Engineer: What surface of the target does this nanobody cover? The target is a DUF3298 and DUF4163 domain-containing protein from Winogradskyella.

Target sequence: MQFETTSLDKDFEADISITYDSTLGKDELSKTINTNIEKAILQNVSSNENAEHLKDVANAFNKEYLDFKTQFEEAAEPKWELHIETEKTYQSEDVITIAISTYEFKGGAHGNDAISFLNLNAKTGQTFEFKDSIKDIEAFKSVAKAHFIKSLEAEYKNGKMEDFFFGKQFQLAENIGYTEDGIVLLYNIYEIASYDRGYTEFVIPFAELDGVLILN

Starting nanobody: QVQLVESGGGLVQAGGSLRLSCAASGFTSISTTMGWYRQAPGKEREFVAAITWSGGSTYYADSVKGRFTISRDNAKNTVYLQMNSLKPEDTAVYYCAVNKYRFNFDDEEYAYWGQGTQVTVSS

Modelled complex:
Amino acid sequence: MQFETTSLDKDFEADISITYDSTLGKDELSKTINTNIEKAILQNVSSNENAEHLKDVANAFNKEYLDFKTQFEEAAEPKWELHIETEKTYQSEDVITIAISTYEFKGGAHGNDAISFLNLNAKTGQTFEFKDSIKDIEAFKSVAKAHFIKSLEAEYKNGKMEDFFFGKQFQLAENIGYTEDGIVLLYNIYEIASYDRGYTEFVIPFAELDGVLILN
Amino acid sequence: QVQLVESGGGLVQAGGSLRLSCAASGFTSISTTMGWYRQAPGKEREFVAAITWSGGSTYYADSVKGRFTISRDNAKNTVYLQMNSLKPEDTAVYYCAVNKYRFNFDDEEYAYWGQGTQVTVSS
Repeated sequence: MQFETTSLDKDFEADISITYDSTLGKDELSKTINTNIEKAILQNVSSNENAEHLKDVANAFNKEYLDFKTQFEEAAEPKWELHIETEKTYQSEDVITIAISTYEFKGGAHGNDAISFLNLNAKTGQTFEFKDSIKDIEAFKSVAKAHFIKSLEAEYKNGKMEDFFFGKQFQLAENIGYTEDGIVLLYNIYEIASYDRGYTEFVIPFAELDGVLILN
Repeated sequence: QVQLVESGGGLVQAGGSLRLSCAASGFTSISTTMGWYRQAPGKEREFVAAITWSGGSTYYADSVKGRFTISRDNAKNTVYLQMNSLKPEDTAVYYCAVNKYRFNFDDEEYAYWGQGTQVTVSS
């Protein structure tokens, strides 16, 4: 199954770019996959609208910026930004994973930067929650905790579990998906630590998950 | 340990082209952005270009727009800077960097820096 990239980035006053993956096929499986990709992207953008299309999100963001700029010309610098992009991080006969990245800046000290994973059944095109692909949850949690600790040594020298989770015990990331190297766990900014820590991300090799996952 | 290794620098005539490469090892990260900075003798280090992990977003300093192109090969964990129409003012040490935040390119709080590669453009 082949994928292509579509871009929306023209004719805006705000700095807007939306670049996303879709499959080239015209069959029902391909249509289902493409519908679920766009739906997942729309669910990840900050909006009160029930937008049906990504162009509507871009147009609404641009209009809000123009209205703001008209009223508060000096405060309209730097420009507002909306950046949305996807990447296919995994494809097998059973699973497709799409990483969805969003950035929204409407002034202030920094923007809102977030990543999520869309996990699709490659045979049906339906979304599934990663937790439903786990056969042995306690084994998965144990391996993930070990890799979390290992990632602290590699990135934060002298980093310790107690510096994360706001004084609570280890928790799985809310965002888990497939990559060619294994299962990625990704903690968003603020999820387990302050902004200064940024993202926390690590990969568990598939070889360490034998008998732990239903699909891969 | 994360390592960034730049290559492709050298001496070139004005109007010429060079392609810089930055190979990353010791991590793979969906959550990062890679970029290029440069420092000419006696000047502050300045932003040149950045690219997100997916390659969907690219950013350029005004001084290089239209002449330089940043690209990425995720299979090789490598970022490229194609530099065309080079000018003597482009003479600098070029540094590869990984941004701790995906979209904060002008902040020099990068987690990891390369050693740099010299680019010299003769008139």

Analyst: It covers a set of strands bearing acidic and hydrophobic side chains, plus neighbouring loops and a short helix. The structures and effects described here are computed predictions, with no binding measurements behind them. Numbering is sequential along each chain, not by antibody convention.

Engineer: Each trial is compared with the best design so far, the parent. In what direction, if any, would N104Q move binding?

Analyst: It is predicted to stay put. In CDR3, N104 has no steady contact, while the longer glutamine reaches target Y103 and hydrogen-bonds to target Y195. Those contacts bring no evident benefit, so asparagine stays.

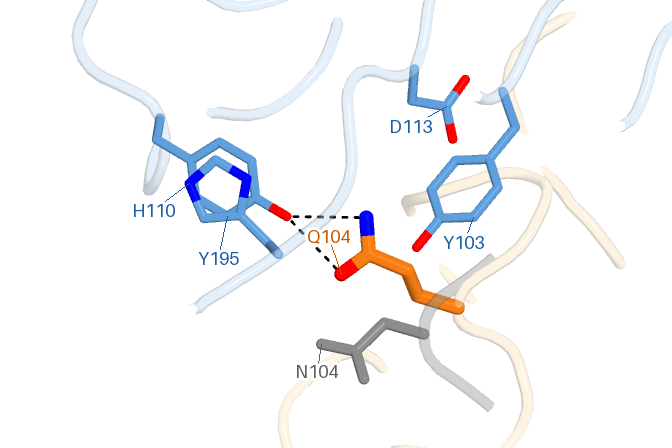
N104Q, with the old side chain gray, the new one orange, and target Y103, H110, D113 and Y195 blue. These views use one predicted model apiece and draw its polar contacts as dashes; some don't hold up in repeat predictions, and the text doesn't count them.

Engineer: How's binding affected by F103R?

Analyst: Hardly at all, in the prediction. Both side chains at this CDR3 position lie against target H83 and Y103, and arginine adds a hydrogen bond to H83. Its flat guanidinium group may stand in for the ring. The parent is unchanged.

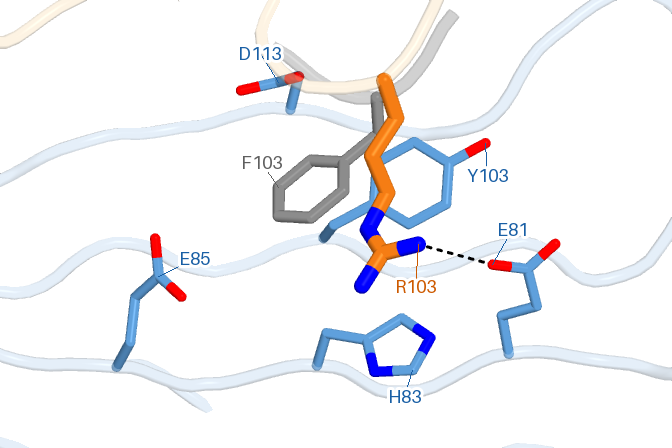
F103R with target H83, E85, Y103 and D113.

Engineer: Is the T52L variant a stronger binder?

Analyst: No, it is expected to bind about as well. T52 in CDR2 only grazes target E85. Leucine rests against it, and binder Y101 gains contact with target D196, but the substitution shows no advantage and is dropped.

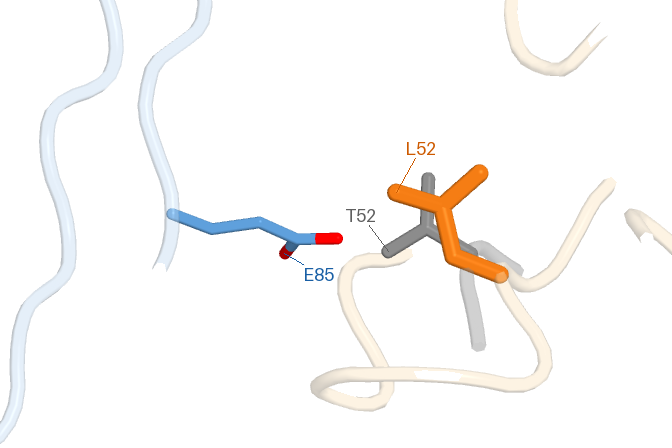
T52L beside target E85.

Engineer: Would Y101F likely compromise the binder's hold?

Analyst: Unlikely; the modelled hold stays about the same. Phenylalanine loses this CDR3 tyrosine's hydrogen bond to the backbone of target Y195, but still sits against I189, Y195 and G198, and adds D196. The hydroxyl seems dispensable, though the parent keeps it.

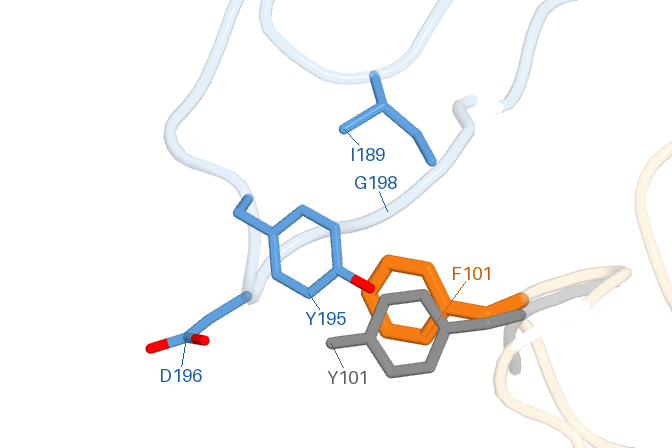
Y101F among target I189, Y195, D196 and G198.

Engineer: Which way, if any, would S29G move binding?

Analyst: Upward, by prediction, so it joins the parent. S29 in CDR1 hydrogen-bonds to target E201, which glycine scarcely reaches. Losing that bond doesn't explain a gain; perhaps glycine's flexibility lets the loop settle more comfortably.

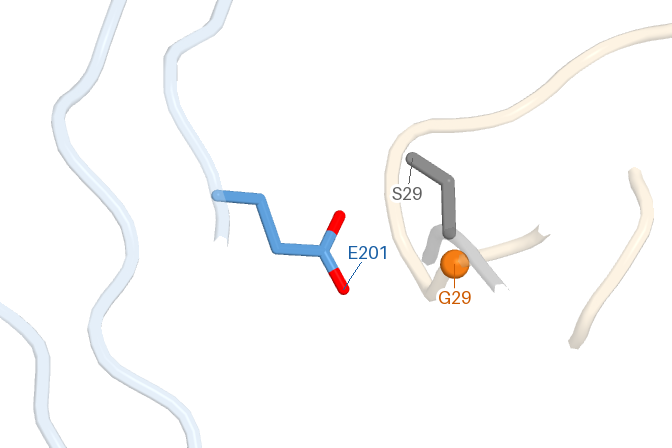
S29G near target E201.

Engineer: What does Y101D do to binding?

Analyst: It lowers predicted binding and is set aside. Aspartate gives up the ring's packing against target I189, Y195 and G198 and its hydrogen bond, leaving only a brush with Y195. Binder R102 and F103 also lose their backbone hydrogen bonds to target D113. Since phenylalanine is tolerated, this patch probably prefers a ring to a short, charged group.

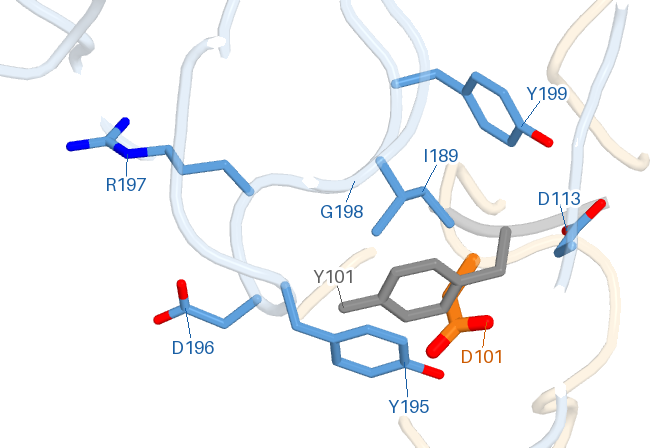
Y101D with target D113, I189, Y195, D196 and G198.

Engineer: Does F103I make a stronger binder?

Analyst: No, it is predicted to be far weaker, and F103 stays. In this parent, the ring contacts target H83, S101, T102 and Y103, while the backbone bonds to D113. The variant cannot be placed reliably, so its contacts are unknown. Given the earlier tolerance of arginine, the site may need reach and a flat end, which branched isoleucine lacks.

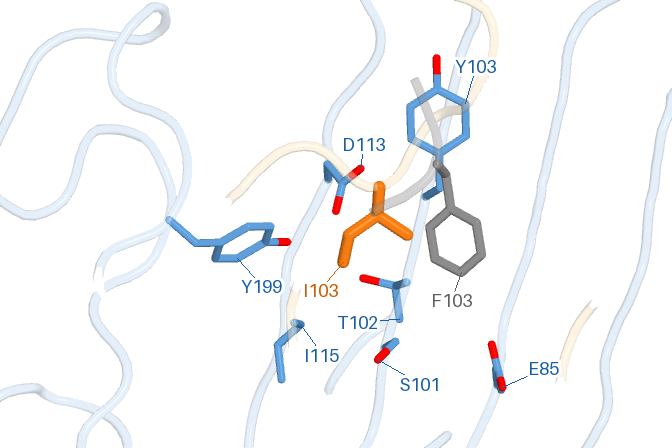
F103I laid onto the parent's pose, with target S101, T102, Y103 and D113.

Engineer: Would S31Y be likely to loosen the hold?

Analyst: Yes, the computed hold is far weaker, so serine remains. S31 in CDR1 nestles against target Y199 and hydrogen-bonds to E201 through both side chain and backbone. No dependable bound arrangement emerges with tyrosine, which may simply be too large here.

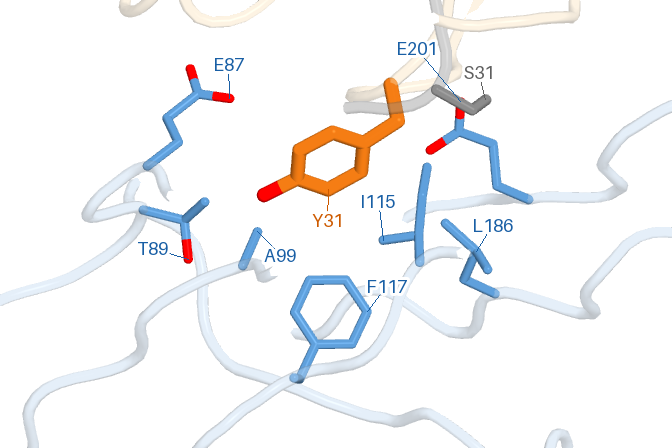
S31Y with target I115, F117, L186 and E201.

Engineer: In what direction, if any, would S31A shift binding?

Analyst: Downward in the prediction, though less steeply, and it isn't kept. Alanine preserves the contact with target Y199 and the backbone bond to E201, but loses the side-chain bond. Binder R102 also loses contact with target D113 and I115. Small size alone seems insufficient; the hydroxyl probably matters.

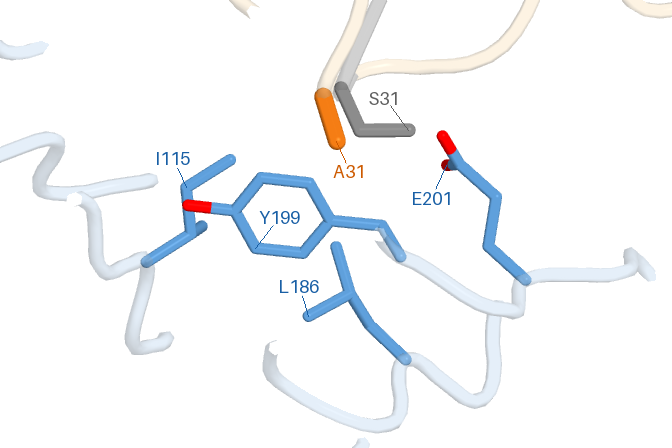
S31A with target I115, L186, Y199 and E201.

Engineer: How's binding affected by Y112F?

Analyst: Modelled binding isn't really affected, and the parent stands. This CDR3 tyrosine hydrogen-bonds to the backbone of target A154 and Y156 and leans on Y156. Phenylalanine retains just the packing, suggesting that the ring is the useful part.

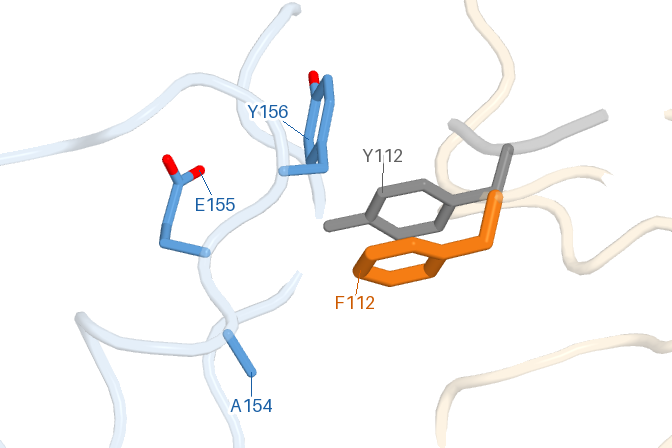
Y112F beside target A154, E155 and Y156.

Engineer: Is the G55M variant a stronger binder?

Analyst: Yes, it is predicted to be stronger, and it joins S29G in the parent. G55 in CDR2 hardly meets target E85 and E87, whereas methionine lies along E85, T86 and E87. Its flexible chain plausibly covers the nonpolar portions of this acidic strand. Binder framework residues V2 and L4 also gain contact with target Y156, so the benefit may not be wholly local.

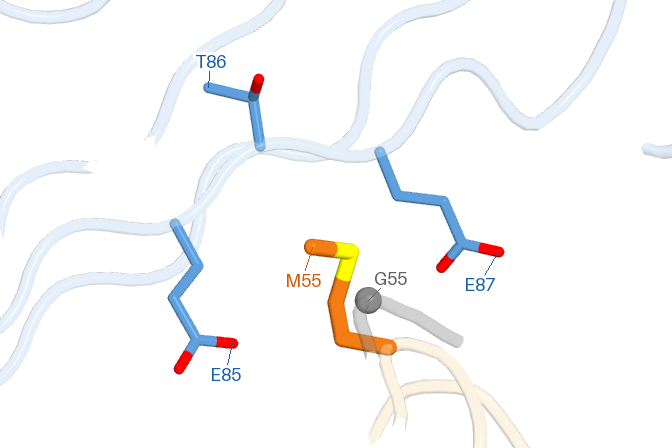
G55M with target E85, T86 and E87.

Engineer: Would Y112V likely compromise the hold?

Analyst: Yes, the hold is expected to weaken, so Y112 stays. Valine loses the ring's contact with target Y156, and binder V2 and L4 lose theirs too. Together with Y112F, that suggests an aromatic side chain is needed to span the gap.

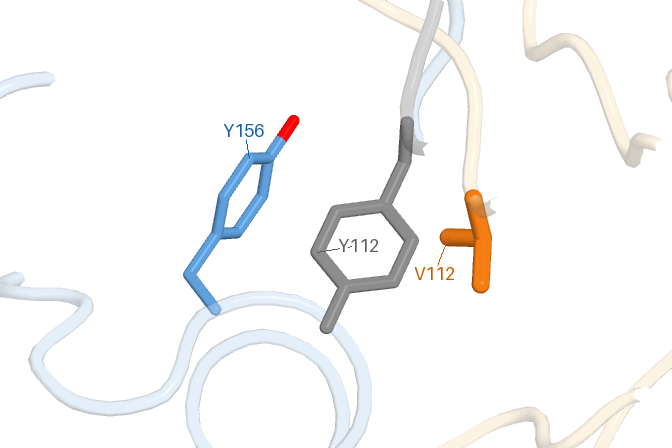
Y112V near target Y156.

Engineer: Which way, if any, would I30F move binding?

Analyst: Sharply downward, by prediction, and it is discarded. I30 in CDR1 sits on the target's hydrophobic I115, F117 and V184, with a backbone bond to E201. Phenylalanine keeps these and also reaches target T89, A99 and T179. Elsewhere, binder V2, L4 and S54 lose contacts with target A154, Y156 and E87, respectively. The bulkier ring may unseat the nanobody despite touching more of the target locally.

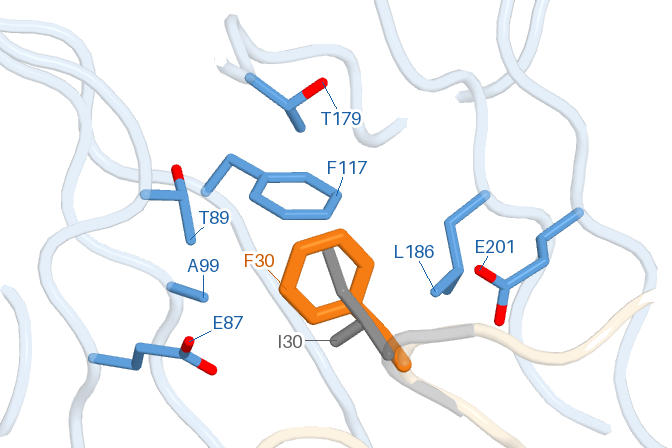
I30F among target T89, A99, F117, T179 and E201.

Engineer: How does binding respond to F27E?

Analyst: Predicted binding falls a long way, so F27 remains. This CDR1 residue lies against target A154 and E201, and its backbone hydrogen-bonds to that of A154. Glutamate keeps no stable contact, probably because it removes the ring and brings negative charge near E201.

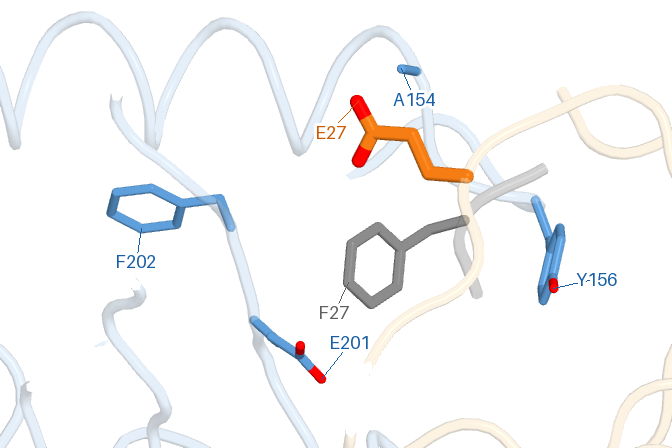
F27E with target A154, Y156, E201 and F202.

Engineer: Does the Y110N variant bind more strongly?

Analyst: No, it is modelled as weaker and isn't adopted. Y110 in CDR3 rests on target Y195 and D196 in the short helix. Asparagine makes no lasting contact, presumably being too short, and the V2 and L4 framework contacts disappear as well.

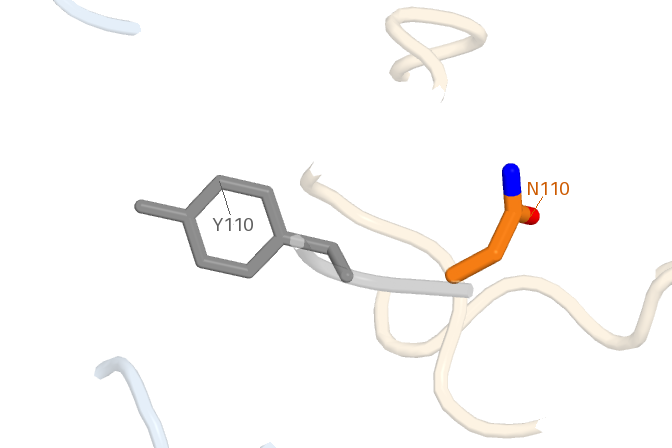
Y110N, with the parent laid onto the new pose and no target residue close enough to draw.

Engineer: Which design comes out best overall?

Analyst: S29G/G55M, which is predicted to bind far better than the start, with moderate confidence in its interface.

Its sequence: QVQLVESGGGLVQAGGSLRLSCAASGFTGISTTMGWYRQAPGKEREFVAAITWSMGSTYYADSVKGRFTISRDNAKNTVYLQMNSLKPEDTAVYYCAVNKYRFNFDDEEYAYWGQGTQVTVSS

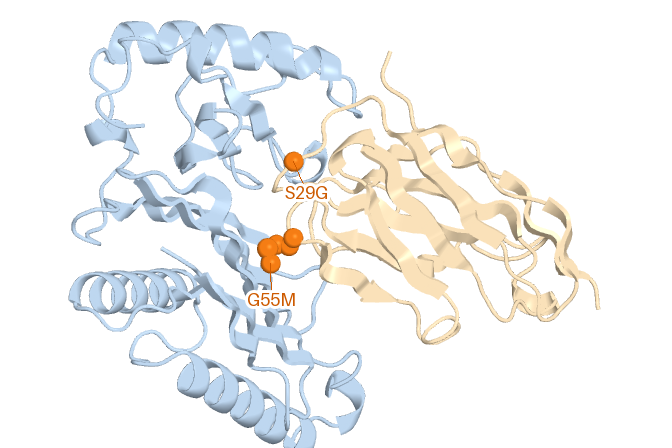
The final complex, with the target pale blue, the binder pale orange and the S29G/G55M positions as orange spheres.

Engineer: What does this target want from a binder?

Analyst: In CDR1, the predictions favor a ring at 27 against target A154, isoleucine at 30 on the hydrophobic strands, serine at 31 bonding to target E201, and glycine at 29. In CDR2, they favor methionine at 55 along the acidic strand.

In CDR3, they favor aromatics at 101 and 110 around target Y195, another at 112 against target Y156, and phenylalanine or arginine at 103. Binder K100 and R102 form salt bridges to target E155 and E85, respectively, though no trial tests them.

They argue against large rings at 30 and 31, losing the hydroxyl at 31, acids at 27 and 101, and shorter, nonaromatic side chains at 103, 110 and 112.